Interviewer: The target is a polymerase beta nucleotidyltransferase domain-containing protein: MNTTKHSLKLSQKEAVVKKISSYLHGECDEITAAYLFGSFVTEDSFADIDLGIITNVEPESSLNYELNLESKLERVIKYPMDIRIINRAPLSFCQSVIRNGRIVVDRDPNMRADFEGLILKKYFDFAPFHRRYLQEVINAPI

The starting antibody Fv is: VH: QVQLQQSGPELVRPGVSVKISCKGSGYTFTNSNTHWVKQSHAESLEWIGVIDSRTGWTNYNQKFKDKATMTVDISSSTAYLELARLTSEDSAIYYCARKLKLPDALAYWGQGTLVTVSS VL: DIVMTQTPKFLLVSAGDKVTITCKASQSIGNLLTWYQQKPGQSPKLLIYYASKRYTGVPDRFTGSGYGTDFTFTISTVQAEDLAVYFCQQNLELPRTFGGGTKVEIK

Computed backbone of the complex, before any changes:
Amino acid sequence: MNTTKHSLKLSQKEAVVKKISSYLHGECDEITAAYLFGSFVTEDSFADIDLGIITNVEPESSLNYELNLESKLERVIKYPMDIRIINRAPLSFCQSVIRNGRIVVDRDPNMRADFEGLILKKYFDFAPFHRRYLQEVINAPI
Amino acid sequence: QVQLQQSGPELVRPGVSVKISCKGSGYTFTNSNTHWVKQSHAESLEWIGVIDSRTGWTNYNQKFKDKATMTVDISSSTAYLELARLTSEDSAIYYCARKLKLPDALAYWGQGTLVTVSS
Amino acid sequence: DIVMTQTPKFLLVSAGDKVTITCKASQSIGNLLTWYQQKPGQSPKLLIYYASKRYTGVPDRFTGSGYGTDFTFTISTVQAEDLAVYFCQQNLELPRTFGGGTKVEIK
Repeated sequence: MNTTKHSLKLSQKEAVVKKISSYLHGECDEITAAYLFGSFVTEDSFADIDLGIITNVEPESSLNYELNLESKLERVIKYPMDIRIINRAPLSFCQSVIRNGRIVVDRDPNMRADFEGLILKKYFDFAPFHRRYLQEVINAPI
Repeated sequence: QVQLQQSGPELVRPGVSVKISCKGSGYTFTNSNTHWVKQSHAESLEWIGVIDSRTGWTNYNQKFKDKATMTVDISSSTAYLELARLTSEDSAIYYCARKLKLPDALAYWGQGTLVTVSS
Repeated sequence: DIVMTQTPKFLLVSAGDKVTITCKASQSIGNLLTWYQQKPGQSPKLLIYYASKRYTGVPDRFTGSGYGTDFTFTISTVQAEDLAVYFCQQNLELPRTFGGGTKVEIK
């Protein structure tokens, strides 16, 4: 677990975002969409930078792919990364990424819109005991 | 399979521009980036840049930023490299290339386009 | 930019000899190092990626090793058809950078 916290000004965060976006566009043809999320996006300090990705190929091992990409990006941007393929991740995780995420790669906007729509529809259909929470989510900015 | 077919040799005068084409086949053009590489002599390879065919995003080697312009035409599955204000130092073979999706290496290369700038 | 220093620049060898080529990166690139072969009049061909993994169809006599900044490429028993220029390339970041090349000739 990474216990080191980082704090960056907005302009410094934007420079990091540009580096991540540039790396993914230049190096990762297989990434169709990518979202930054978590404390890097939502808070003043962060321990690592969370990235959710949609790929157009199935790697032999999602874990090995994720760890290899984390290693490559960390060397370039100099901050710890936590990267997760979301093609078939758990529904609640995908919904969290979509709700709180910032798009940094969008190679197929129609596919991304379809993905987001399907996740949101499924999330609300499979969460009956959280009706009050769902009402709060619907009324909050995305 | 994957094939990259480049336009033919160019013999040009100093000061003019040239536009090299790279037509891809055997893959979905919008699913892959195109890289450009210059070879001035047998022992000199230089990376010029990369263009994302889907978004038009580009990254240029700073050395070539004022020399090279990369574009794509999705409808014809063709990437282009335009070289401006040519000098004798621009005489070289120019390659287009594409990487493996997994793993990360330039596995597919065009045949090369020889550009000769006459003095 | 990451500078790739490749040595030697030239090798004249006999068929059956062992060829060793060294590539040094100006900063750590982990295992993100690629080796290419370019025969006369041809485009570069991918031989090895991730420092040590052979691309499909590449004969066993071609091997690579290294991690961090120091990398080695070896042809265990060189054959006449191996006459080429060999290049290393770092795959960590843009701009991509190549070594200066090693010309291998067979006497």

Designer: All the structures and outcomes here are a model's predictions, with no experiment behind them.

Interviewer: Numbering each chain sequentially, what does heavy-chain Asp52→Asn do?

Designer: Asp52, in CDR-H2, lies against target Arg107 and forms a salt bridge with it. With Asn, predicted affinity is lower. The model cannot place this design reliably, but Asn is similar in size and neutral, which suggests that the negative charge matters.

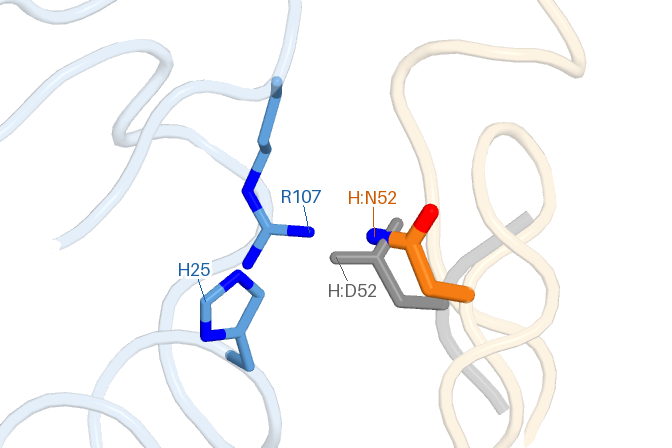
Heavy-chain Asp52→Asn near target His25 and Arg107, with the old side chain gray, the new one orange and target residues blue. These views use one predicted model apiece and draw its polar contacts as dashes; only those that persist from model to model count as bonds in the text.

Interviewer: What about heavy-chain Asp104→Tyr?

Designer: This CDR-H3 aspartate pairs with target Lys72, though it also sits near the like charge of target Glu27. The design is less likely to bind, by the model. Its contacts are uncertain; losing the salt bridge may cost more than easing the repulsion gains.

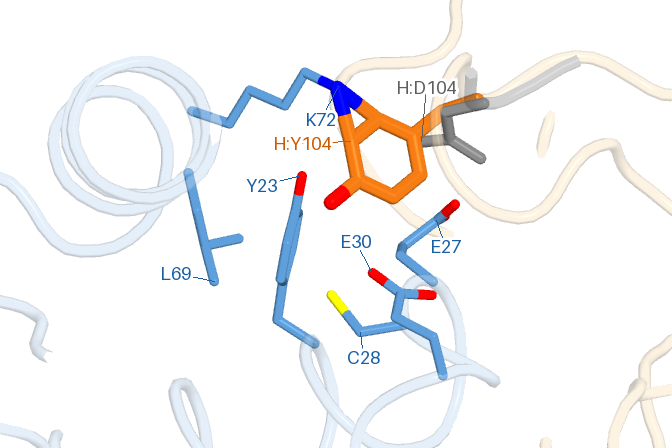
Heavy-chain Asp104→Tyr among target residues including Glu27, Glu30 and Lys72.

Interviewer: And heavy-chain Asp52→Trp?

Designer: This again replaces the partner of target Arg107. Predicted affinity is lower, and no dependable structure emerges. Both a small and a bulky neutral residue fall short here, pointing to the missing charge.

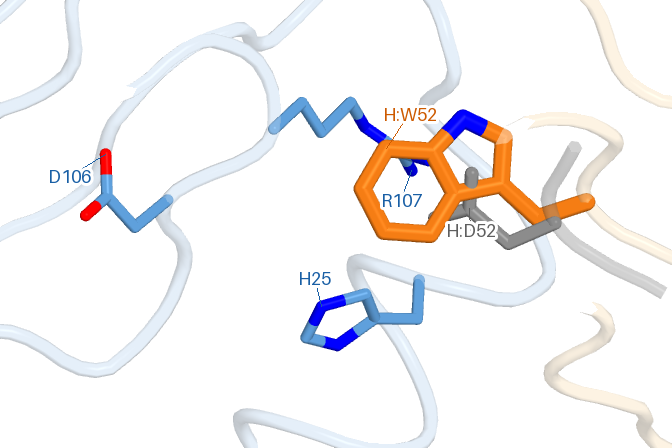
Heavy-chain Asp52→Trp beside target His25, Asp106 and Arg107.

Interviewer: How does light-chain Asn31→Tyr fare?

Designer: Asn31, in CDR-L1, has no consistent contact with the target. Predicted affinity is essentially unchanged, so the starting sequence remains the working design. Tyr hydrogen-bonds to target Asn68, while light-chain Leu94 settles against target Gly26 and light-chain Leu92 leaves target Val76. The gains and the loss may cancel.

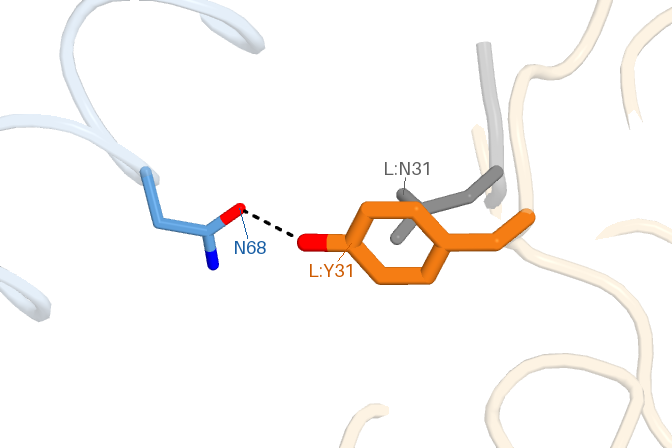
Light-chain Asn31→Tyr with target Asn68.

Interviewer: What happens with light-chain Arg96→Thr?

Designer: Arg96, in CDR-L3, makes a salt bridge to target Glu27. By the model, this design is far less likely to bind. Its placement is unresolved, but short, uncharged Thr presumably cannot stand in for that charge pair.

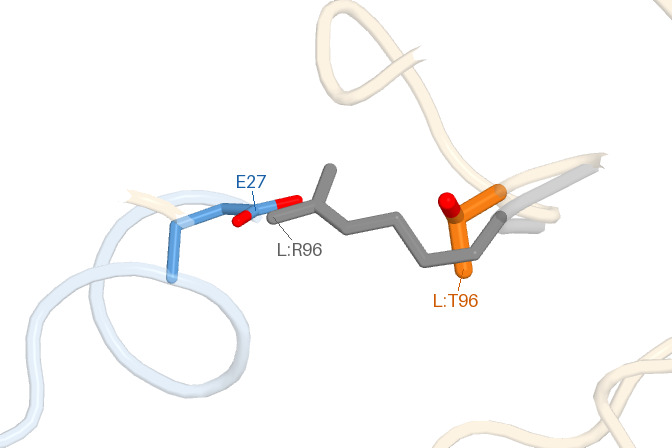
Light-chain Arg96→Thr near target Glu27, with the variant laid onto the earlier design's pose.

Interviewer: And light-chain Leu94→Gln, in the same loop?

Designer: Leu94 only grazes target Gly26 and Glu27. Predicted affinity is higher, and this becomes the working design. Gln hydrogen-bonds to Glu27, so an amide probably suits this acidic spot better than a hydrocarbon. Meanwhile, heavy-chain Lys101 gains a hydrogen bond to the backbone of target Asp29, and heavy-chain Lys99 gives up its contacts with Glu27.

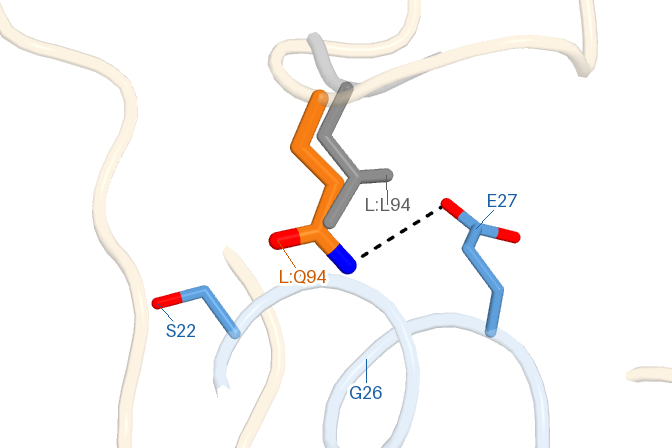
Light-chain Leu94→Gln beside target Ser22, Gly26 and Glu27.

Interviewer: What does heavy-chain Val50→Leu do?

Designer: Val50, in CDR-H2, just brushes target Gly26. The change leaves predicted affinity far lower. There is no trustworthy structure to explain it, though the longer side chain may crowd a place where the target helix comes close.

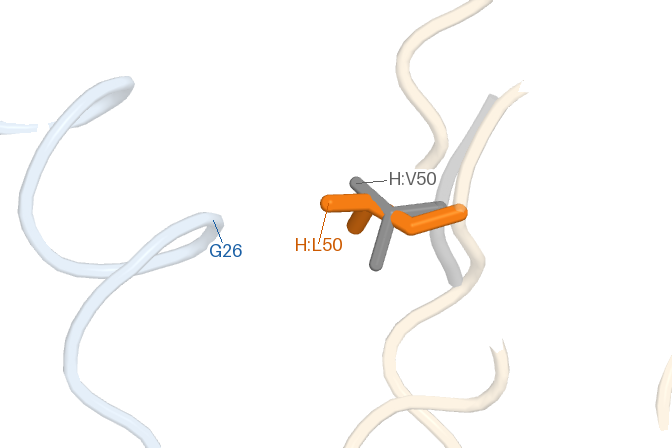
Heavy-chain Val50→Leu next to target Gly26.

Interviewer: How about heavy-chain Asn33→Leu?

Designer: Asn33, in CDR-H1, hydrogen-bonds to the backbone of target His25. It also rests against target Asp29 and bonds to it through its own backbone. With Leu, the antibody is much less likely to bind, by the model. The new contacts are unclear, but Leu has no side-chain hydrogen-bonding groups and could leave the target backbone without a partner.

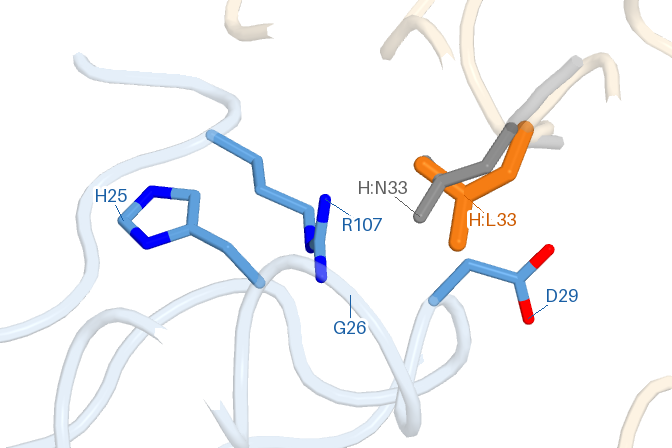
Heavy-chain Asn33→Leu with target His25, Gly26, Asp29 and Arg107.

Interviewer: And heavy-chain Trp57→Thr?

Designer: Trp57, in CDR-H2, lies across target Ser22, His25 and Gly26 on a helix. Predicted affinity is far higher, and the change joins the working design. Thr still contacts Ser22 and His25. Elsewhere in the heavy chain, Val50 now meets target Gly26, Asp52 meets target His25, and Asn59 hydrogen-bonds to the backbone of target Ser22. Removing the large ring seems to let the loop fit the helix more closely.

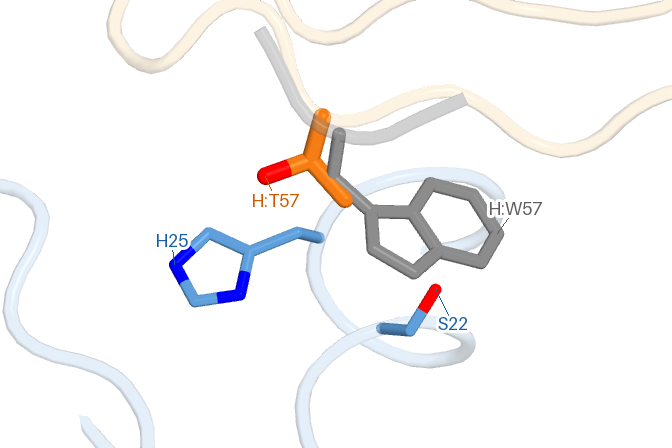
Heavy-chain Trp57→Thr near target Ser22 and His25, with the old binder laid onto the new pose.

Interviewer: What comes of heavy-chain Lys101→Leu?

Designer: In the working design, this CDR-H3 lysine touches target Asp29, Glu30 and Val57, forming a salt bridge with Asp29 and a hydrogen bond to its backbone. Leu gives much lower predicted affinity. The model settles on no clear arrangement, but this acidic target loop probably needs a positive partner.

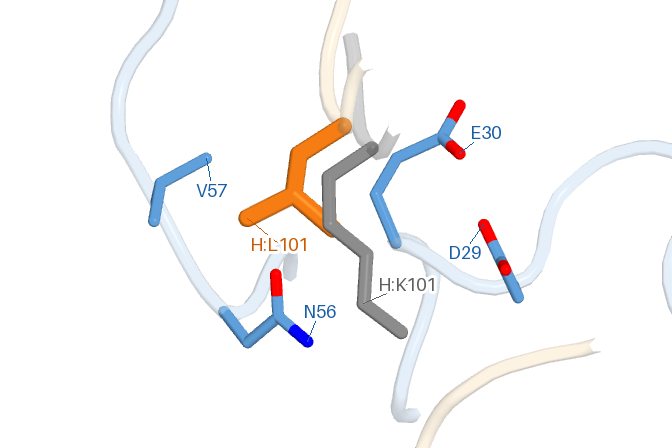
Heavy-chain Lys101→Leu among target Asp29, Glu30, Asn56 and Val57.

Interviewer: What about heavy-chain Ser32→Arg?

Designer: Ser32, in CDR-H1, has only marginal contact with target Asp29. The design is less likely to bind, by the model. Arg merely skims target Asp29 and Asn56, while heavy-chain Lys101 loses its salt bridge and hydrogen bond to Asp29 and its contact with target Glu30. The added bulk or charge may displace a better-positioned lysine.

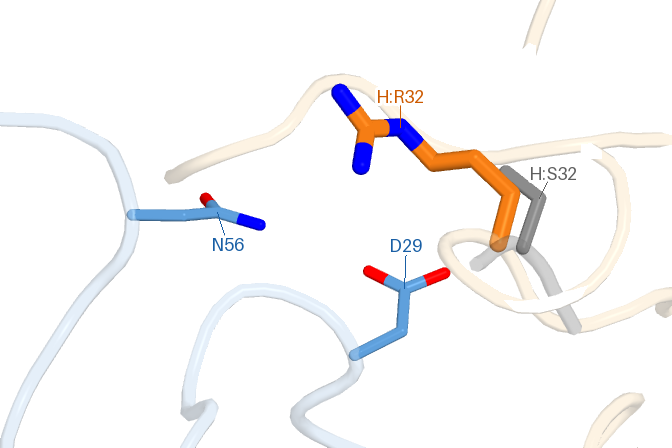
Heavy-chain Ser32→Arg beside target Asp29 and Asn56.

Interviewer: How does heavy-chain Lys99→Arg turn out?

Designer: Lys99, in CDR-H3, forms salt bridges with target Asp29 and Glu30. Predicted affinity is far lower. Arg keeps both bridges and adds a hydrogen bond to the backbone of target Glu27, while light-chain Leu32 loses touch with target Asn68. These contacts do not explain so large a drop.

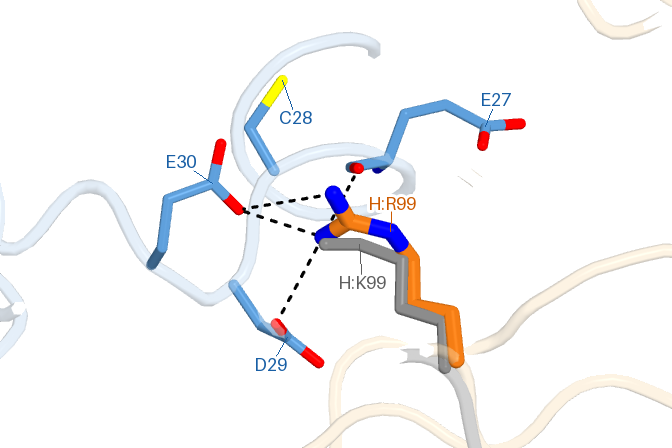
Heavy-chain Lys99→Arg with target Glu27, Cys28, Asp29 and Glu30.

Interviewer: And heavy-chain Ser32→Lys?

Designer: The working design still has Ser here, lightly touching target Asp29. By the model, Lys makes it far less likely to bind. Lys hardly engages Asp29, and heavy-chain Lys101 again loses both bonds to that residue. Light-chain Arg96 gains a hydrogen bond to target Tyr23 as light-chain Gln94 loses contact with it. Both long, positive replacements appear to disturb Lys101.

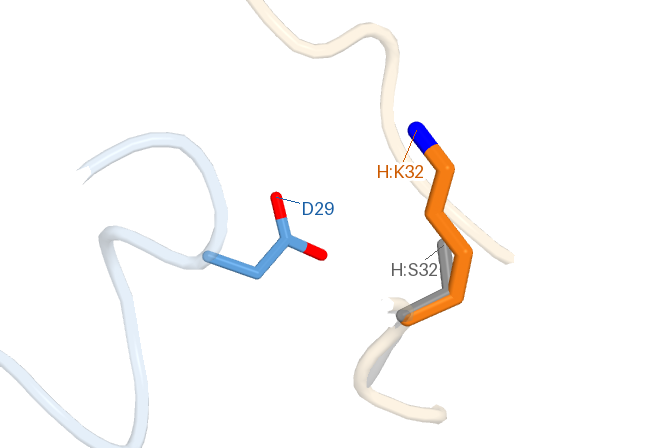
Heavy-chain Ser32→Lys next to target Asp29.

Interviewer: What does light-chain Asn91→Ser do?

Designer: Asn91, in CDR-L3, scarcely reaches target Lys72. Predicted affinity is higher, so the change is kept. Ser makes equally little contact, but heavy-chain Asp104 is no longer close to target Glu27. The benefit may be indirect, through reduced repulsion between those acids.

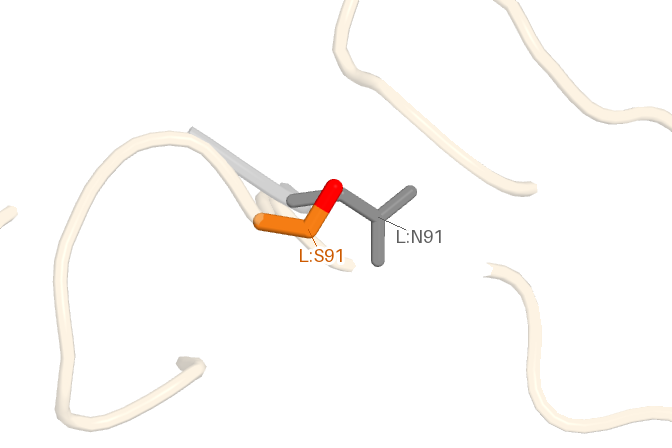
Light-chain Asn91→Ser, with no target residue near enough to draw.

Interviewer: Which design is best overall?

Designer: The one combining heavy-chain Trp57→Thr with light-chain Leu94→Gln and Asn91→Ser. Its predicted affinity is far higher than at the start, and its interface is modelled with confidence. Its sequence is: VH: QVQLQQSGPELVRPGVSVKISCKGSGYTFTNSNTHWVKQSHAESLEWIGVIDSRTGTTNYNQKFKDKATMTVDISSSTAYLELARLTSEDSAIYYCARKLKLPDALAYWGQGTLVTVSS VL: DIVMTQTPKFLLVSAGDKVTITCKASQSIGNLLTWYQQKPGQSPKLLIYYASKRYTGVPDRFTGSGYGTDFTFTISTVQAEDLAVYFCQQSLEQPRTFGGGTKVEIK

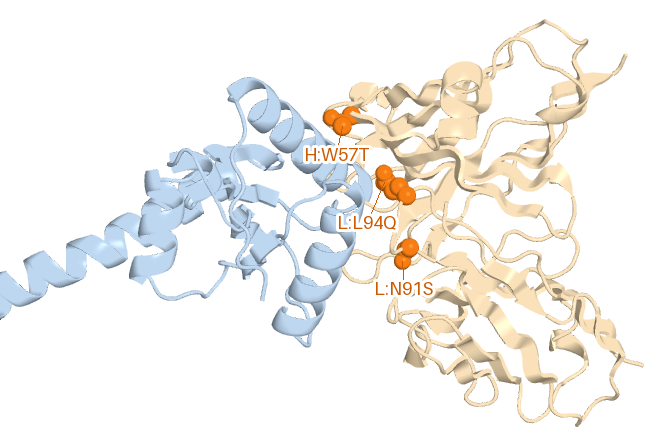
The whole final complex, with the target pale blue, the binder pale orange and side chains that differ from the start as orange spheres.

Interviewer: So what does this target want from a binder?

Designer: The predictions favor precisely placed charges. Heavy-chain Lys99 and Lys101 and light-chain Arg96 meet the target's acidic stretch of Glu27, Asp29 and Glu30, while heavy-chain Asp52 and Asp104 pair with target Arg107 and Lys72, respectively.

Along the target helix from Ser22 to Glu27, they favor compact side chains at heavy-chain Val50 and Thr57, and hydrogen-bonding amides at heavy-chain Asn33 and light-chain Gln94. Small Ser is preferred to Asn at light-chain position 91. Heavy-chain Leu102 and light-chain Leu32 and Leu92 supply packing, and light-chain Glu93 pairs with target Arg75, though no design varies these.

The predictions disfavor neutralizing the charge pairs, putting Leu at heavy-chain position 33 or 50, and adding a long positive residue at heavy-chain position 32. Keeping the charge is not always enough: at heavy-chain position 99, they strongly favor Lys over Arg.